The target was a transposase, represented by this sequence: MTNQWTNREILRSYFMGMIDLQIEYMDEYPDSNNQYRRDNEPFIREIKRVLDEFSLQLTPELKDMYKLKYREKRAFGEFYNVVAPTSYIVALNNELNTIVSKIERPQPRLYA

The starting design was a 79-residue minibinder: SREENIEFFVVLAKGAIKFFEGNVLAAKEAAKEFFFGRLTDEIVEETMKGAIKEYKEEDGSDTVYTKEDQAYIDELFSK

The predicted pose of the binder on its target:
């Protein structure tokens, strides 16, 4: 059983605000030292950078779609031809998955 | 160290509780895919104890917990 971060976990972290909370803590307490932070800080910051840039192209309605999808586990089908044309949403999702797949992930670790 | 990791995890779990406006069980479920699946059950319990305590002290003094959340809180702090 692998503990490797999945694309879904990364996207949920981002849209739930957990990436921002981790960055806020790390910036406020630069002297904090823990193994999780040492392993994951570059990864967490890269998630923020990449997904903030992706998000610049989104309308408010598309941003709300991703929040509902990843915060509340709604299905993308609920938004087809409501928020935007189906083909446009599908293309955005393909781009998003490609972008997230390129993010380098730390080695799996169970923190005891 | 274990304590240093737990300090960081407490910040994350507290943030989840704030996001769900005091809904402790929803916050715990949301955290499951992030880091609770990377933690032992004992560390999850200690993390949630710390996060709930800090949430109550900082932002949650006026929170009315559901029956389910209150039962979880009571059980968690009884042990």
């Amino acid at each position: 059983m692998t503990n490797q971060w999945t694309n879904r976990e990364i996207l949920r972290s981002y849209f739930m605000g957990m990436i921002d909370l981790q960055i806020e803590y790390m910036d406020e307490y630069p002297d904090s030292n823990n193994q999780y932070r040492r392993d994951n800080e570059p990864f967490i910051r890269e998630i923020k950078r990449v997904l903030d840039e992706f998000s610049l192209q989104l309308t408010p309605e598309l941003k709300d779609m991703y929040k509902l999808k990843y915060r509340e586990k709604r299905a993308f089908g609920e938004f087809y031809n409501v928020v935007a044309p189906t083909s446009y949403i599908v293309a955005l999702n393909n781009e998003l998955n490609t972008i997230v797949s390129k993010i380098e992930r730390p080695q799996p670790r169970l923190y005891a | 160290s274990r304590e240093e990791n737990i300090e960081f995890f407490v910040v994350l779990a507290k943030g989840a509780i704030k996001f769900f406006e005091g809904n402790v069980l929803a916050a715990k479920e949301a955290a499951k895919e992030f880091f609770f699946g990377r933690l032992t059950d004992e560390i999850v319990e200690e993390t949630m104890k710390g996060a709930i305590k800090e949430y109550k002290e900082e932002d949650g003094s006026d929170t009315v917990y559901t029956k389910e959340d209150q039962a979880y809180i009571d059980e968690l702090f009884s042990k």

All structures and outcomes described here were predicted by computation, and none was measured.

The first variant, F8R, underperformed the starting design in silico by a wide margin. Phe8, on the binder's first helix, had rested against target Gln22, Tyr25, Met26, Asn34 and Tyr36. With arginine there, no reliable bound arrangement was found. A flexible, charged side chain was probably a poor replacement for a flat ring among these aromatic and sulfur-containing neighbours.

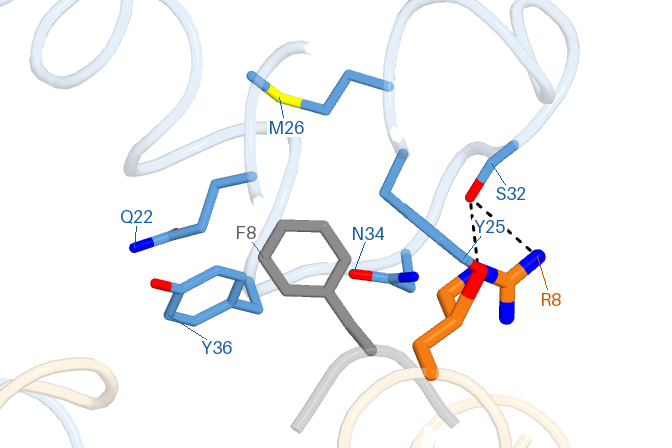
F8R, with the old side chain in gray, the new one in orange, and target residues including Tyr25, Met26 and Tyr36 in blue. Dashes in these pictures mark polar contacts in a single prediction; a bond that most other predictions lack is treated as absent in the text.

F19M/L39N left predicted binding essentially unchanged. Binder Phe19, on the first helix, had contacted target Met16 and Arg71, whereas methionine lay against Gly17 and Leu21. In the binder's loop, Asn39 replaced a glancing leucine contact with a hydrogen bond to the backbone of target Tyr111, while binder Arg38 lost its own backbone bond to that residue. The gains and losses may have cancelled.

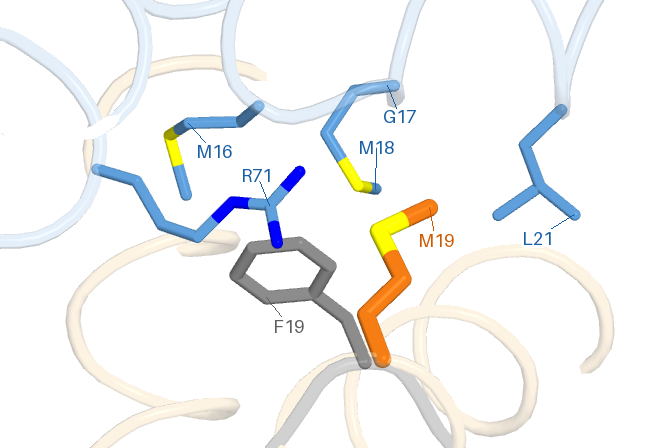
F19M beside target Met16, Gly17, Met18, Leu21 and Arg71.

With F19L, computed binding again stayed about level. Leucine gave up the ring's packing against target Met16 and Arg71, although its backbone formed a hydrogen bond to Arg71. An aromatic ring thus appeared dispensable at this position.

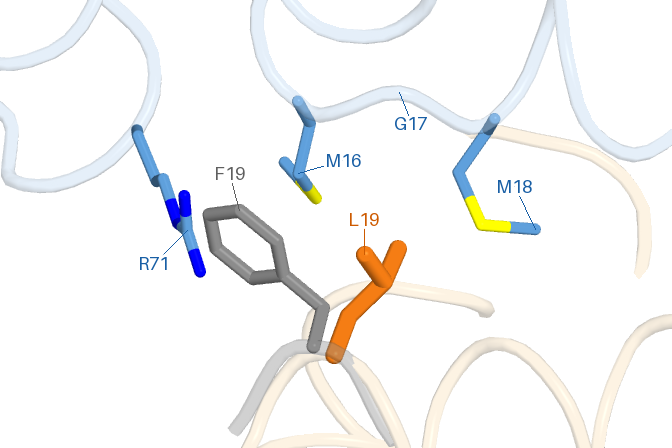
F19L near target Met16, Gly17, Met18 and Arg71.

T40E was expected neither to help nor to hurt. Thr40, in the binder's loop, had only grazed target Leu110 and Tyr111. Glutamate lay against target Leu110 and Ala112 and made a main-chain hydrogen bond with Tyr111. The closer contact brought no evident benefit, and the starting design remained the template, the design on which further substitutions were made.

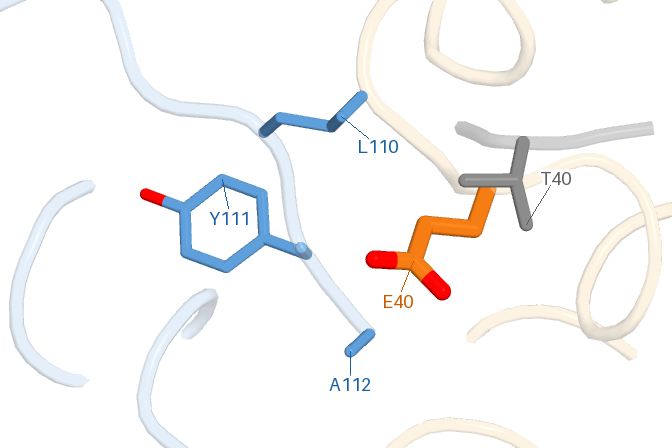
T40E alongside target Leu110, Tyr111 and Ala112.

E7F/T47I improved predicted binding and became the template. Neither position, on the binder's first and third helices respectively, touched the target consistently before or after, so direct contacts did not explain the gain. Elsewhere, binder Leu12, Phe20 and Arg38 gained contacts with target Tyr25, Met18 and Arg109 respectively, while binder Ala16 left target Met18 and binder Phe19 left target Arg71. The effect may have been an indirect adjustment of fit, and neither substitution could be credited alone.

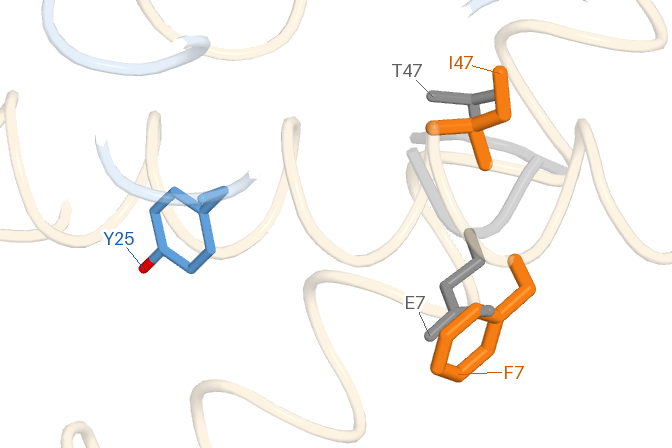
E7F/T47I, shown with target Tyr25.

Computed binding went down with F8Y. In the new template, binder Phe8 contacted target Met26, Asn34 and Tyr36; tyrosine kept the latter two but exchanged Met26 for Tyr25. Binder Asn5 also lost its hydrogen bond to the backbone of target Tyr36, and the recently gained contacts of binder Leu12 and Phe20 disappeared. Accommodating the hydroxyl may have nudged the first helix out of place.

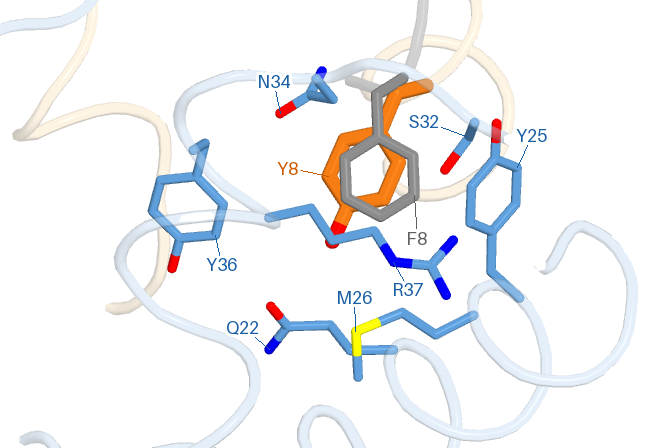
F8Y among target Gln22, Tyr25, Met26, Asn34 and Tyr36.

The variant F8Y/F35Y also underperformed the template in silico. This time binder Tyr8 formed a hydrogen bond to target Gln22, but again lacked the Met26 contact. On the binder's second helix, Tyr35 replaced a loosely engaged phenylalanine, settling against target Met18 and Gln22 and hydrogen bonding to the latter. The bond from binder Asn5 to target Tyr36 was again missing, suggesting that the new polar contacts did not repair the disturbance associated with Tyr8.

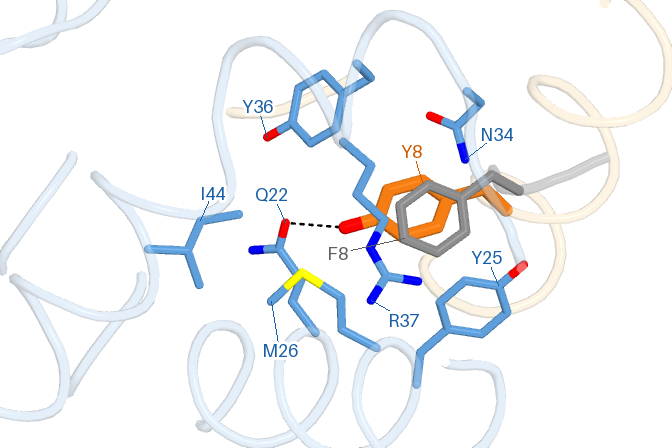
F8Y with target residues including Gln22, Tyr25, Met26, Tyr36 and Ile44.

A16Q was expected to reduce affinity sharply. Ala16, on the binder's first helix, had only brushed target Leu21, yet the glutamine variant could not be placed on the target with confidence. Light contact need not imply spare room: the methyl group may have occupied a space too tight or too nonpolar for a long, amide-bearing side chain.

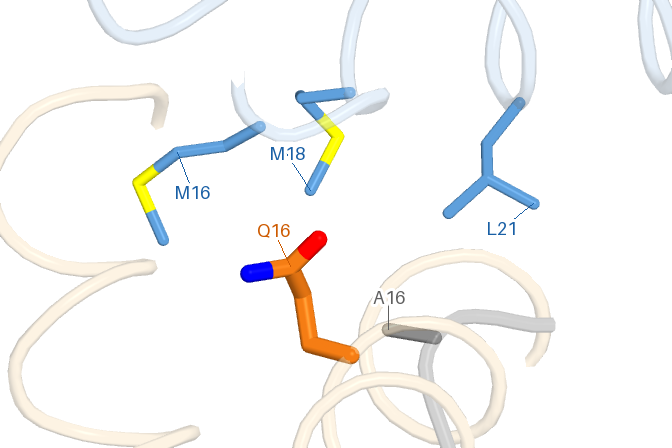
A16Q near target Met16, Met18 and Leu21.

Predicted binding was greatly reduced by F9V/L39I. Binder Phe9, on the first helix, had lain against target Tyr36 and Tyr111, and binder Leu39 also contacted Tyr111. The variant yielded no dependable complex. Valine lacks the reach of an aromatic ring, and isoleucine branches closer to the backbone than leucine, so either substitution could have spoiled the fit around these tyrosines.

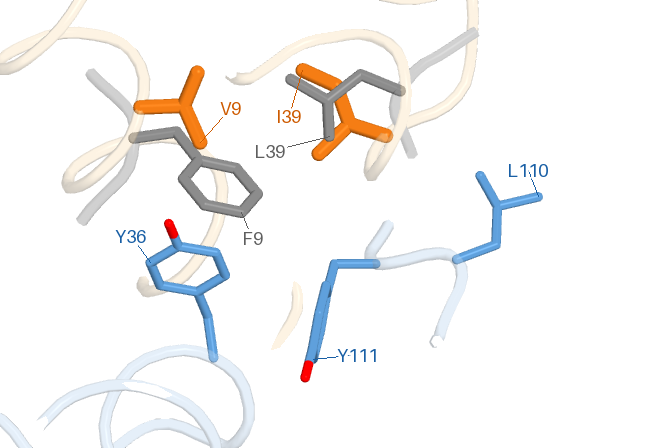
F9V/L39I beside target Tyr36, Leu110 and Tyr111.

F20Y/R38K was expected to hurt considerably. Binder Phe20, on the first helix, had contacted target Met16 and Met18, whereas tyrosine only skimmed Met16 and Arg71. In the binder's loop, Arg38 had run along target Pro108, Arg109 and Leu110, with main-chain hydrogen bonds to Arg109 and Tyr111. Lysine retained only the Leu110 contact and the Tyr111 bond. Both sites lost contacts, and their contributions could not be separated.

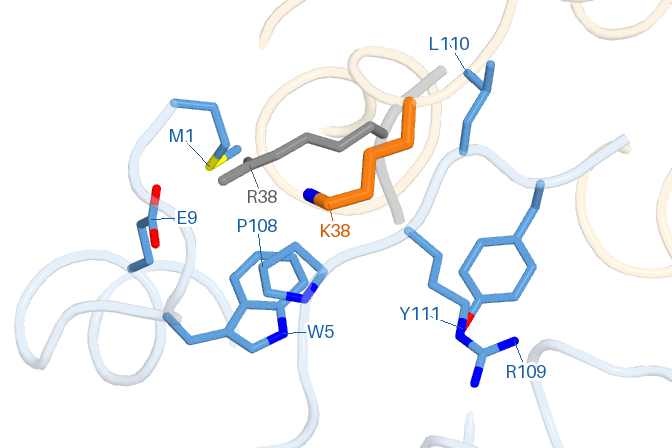
R38K with target residues including Pro108, Arg109, Leu110 and Tyr111.

For F8R/R38K, computed binding went down steeply. No credible bound structure emerged to show what became of the packing around binder Phe8 or the backbone bonds of binder Arg38. F8R alone had behaved similarly in the starting design and might have accounted for the whole loss, so this variant revealed little about lysine.

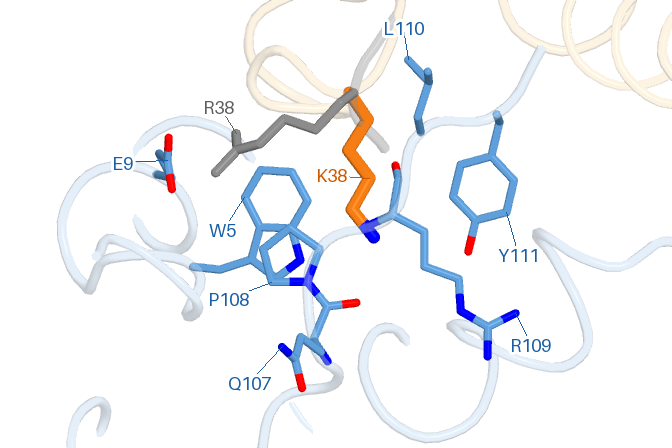
R38K, laid onto the template's pose, near target Trp5, Glu9 and Gln107 through Tyr111.

A30S reduced predicted binding. Ala30, on the binder's second helix, had made marginal contact with target Met18, and serine made similarly faint contact with Met16. Binder Leu12, Phe20 and Arg38 lost their respective contacts with target Tyr25, Met18 and Pro108. A hydroxyl may have been unwelcome beside the methionines, although such light local contacts offered only a weak explanation.

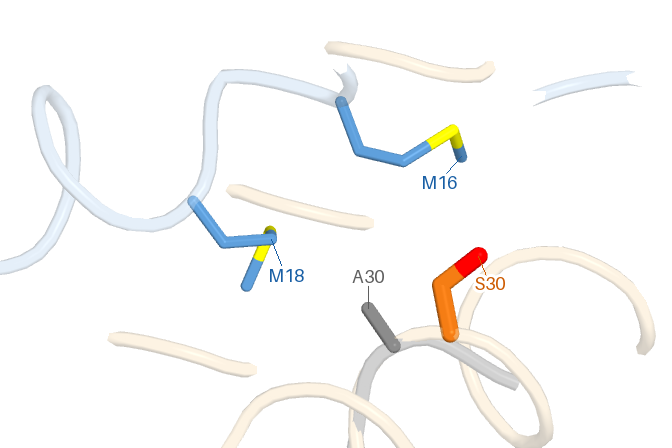
A30S next to target Met16 and Met18.

The F19Y variant underperformed in silico. Tyrosine kept the contact that binder Phe19 made with target Met18, added packing against Met16 and Arg71, and hydrogen bonded to Arg71 and the Met16 backbone. However, binder Phe20 lost target Met18, and binder Phe36 lost target Trp5 and Ile19. Since leucine and methionine had been tolerated earlier, the hydroxyl-bearing ring may have won its local interactions at the expense of nonpolar packing elsewhere.

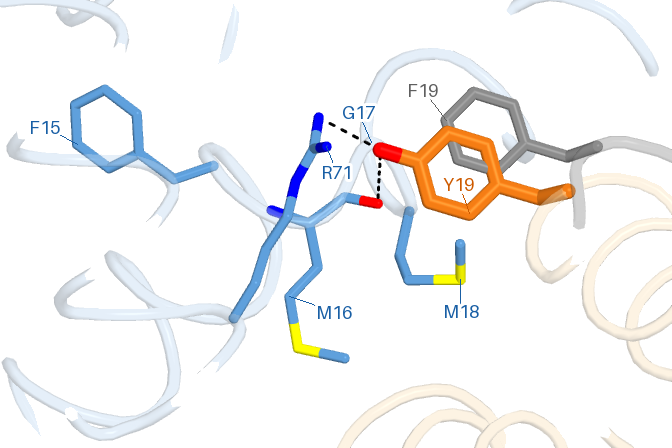
F19Y among target Phe15, Met16, Gly17, Met18 and Arg71.

F36G was expected to reduce affinity severely. From the binder's loop, Phe36 had reached a hydrophobic cluster formed by target Trp5, Ile19, Phe43, Ile44 and Ile47, while its backbone hydrogen bonded to target Tyr36 and Asn40. The glycine variant had no well-defined placement. Removing the ring probably both vacated this site and loosened the loop.

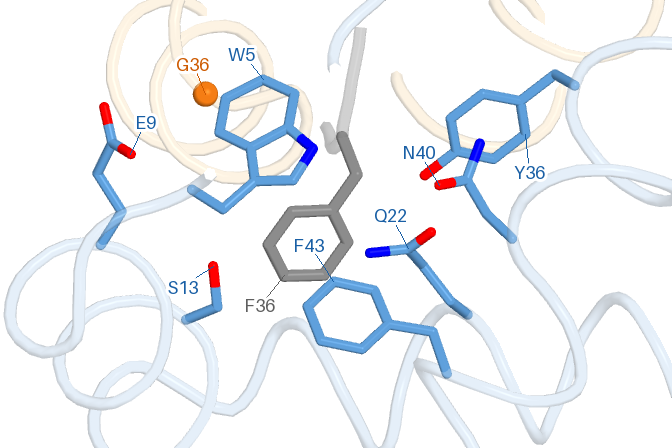
F36G, laid onto the template's pose, with target residues including Trp5, Tyr36, Asn40 and Phe43.

With E4Y/R38L, predicted binding was much reduced. Glu4, early in the binder's first helix, had contacted target Asn34, and binder Arg38 had lain along the target's C-terminal loop. The variant gave no trustworthy complex. Both substitutions replaced charged side chains with more hydrophobic ones, but neither was examined alone, and the cause remained unresolved.

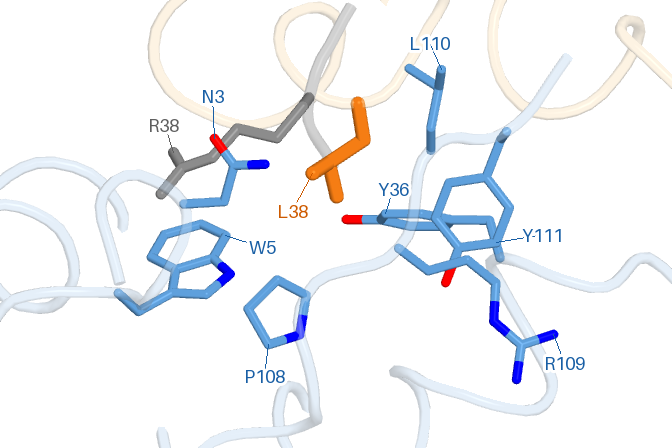
R38L near target Asn3, Trp5, Tyr36 and Pro108 through Tyr111.

R38N was expected to enhance affinity greatly, and it joined E7F/T47I in the template. Asparagine gave up the arginine's contacts with target Pro108 through Tyr111, instead resting against target Met1 and hydrogen bonding to its backbone. The binder shifted, and its Asn5 gained packing against target Tyr111 and a hydrogen bond to that residue's backbone. The short, neutral amide may have allowed a better overall fit. There were apparent costs as well: binder Glu33 approached the like-charged target Glu9, binder Leu12 lost target Tyr25, and binder Phe36 lost target Trp5 and Ile19.

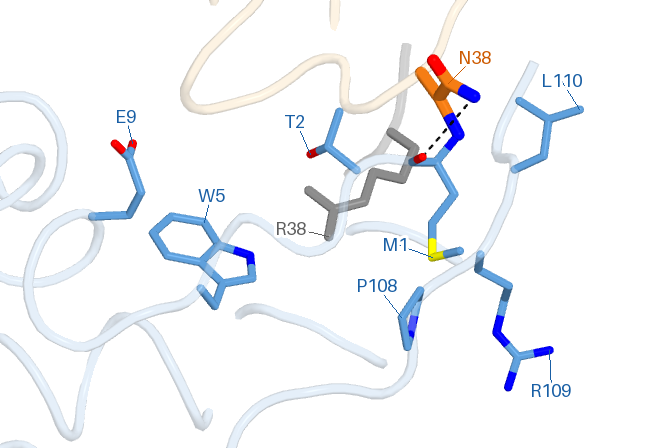
R38N with target Met1, Thr2, Trp5, Glu9 and Pro108 through Leu110.

F34Y sent computed binding far below that of the new template. Phe34, on the binder's second helix, had been surrounded by target Trp5, Arg12, Ser13, Met16 and Met18. With tyrosine, no convincing binding mode was obtained. The site probably lacked either the room or a suitably placed hydrogen-bond partner for the added hydroxyl.

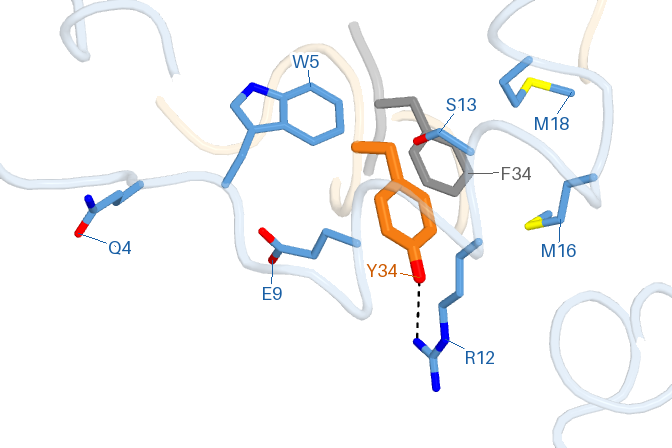
F34Y amid target Trp5, Arg12, Ser13, Met16 and Met18.

The best design overall carried E7F/R38N/T47I and far outperformed the starting design in silico, with a confidently predicted interface. Its sequence was: SREENIFFFVVLAKGAIKFFEGNVLAAKEAAKEFFFGNLTDEIVEEIMKGAIKEYKEEDGSDTVYTKEDQAYIDELFSK

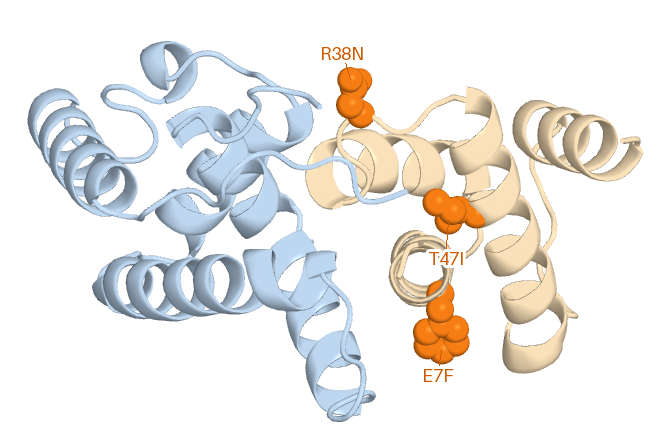
The whole final complex, with the target in pale blue, the binder in pale orange and the E7F/R38N/T47I side chains as orange spheres.

Taken together, the predictions favored a binder that offered this target a largely aromatic, nonpolar face, supported by short amides hydrogen bonding to the target's backbone. On the first helix, binder Phe8 met target Tyr25, Met26, Asn34 and Tyr36, and binder Phe9 bridged target Tyr36 and Tyr111. In the final complex, binder Phe7 and Val11 extended this face to target Tyr29. A second group, binder Phe19, Phe20, Phe34 and Phe35, gathered around target Met18, with Phe34 also reaching target Trp5 and Met16. Among the polar contacts, binder Asn5 bonded to the backbones of target Gln35, Tyr36 and Tyr111, and binder Glu33 formed a salt bridge with target Arg12. The clearest gain came from asparagine at binder position 38, which engaged target Met1; Phe7 and Ile47 were supported only as a pair.

The predictions disfavored arginine at binder position 8, tyrosine in place of phenylalanine at positions 8, 19 and 34, and larger, polar replacements for Ala16 and Ala30. They also argued against glycine at binder position 36, although that result preceded the shift in pose and Phe36 was not among the final contacts. Binder Phe9 and Phe20 seemed worth keeping, but were changed only in combination with other residues. There was some latitude at binder position 19, which accepted nonaromatic hydrophobic side chains, and at position 40, which accepted glutamate. Added hydrogen bonds were not sufficient in themselves to improve predicted binding, and their value appeared to depend on how the rest of the binder settled against the target.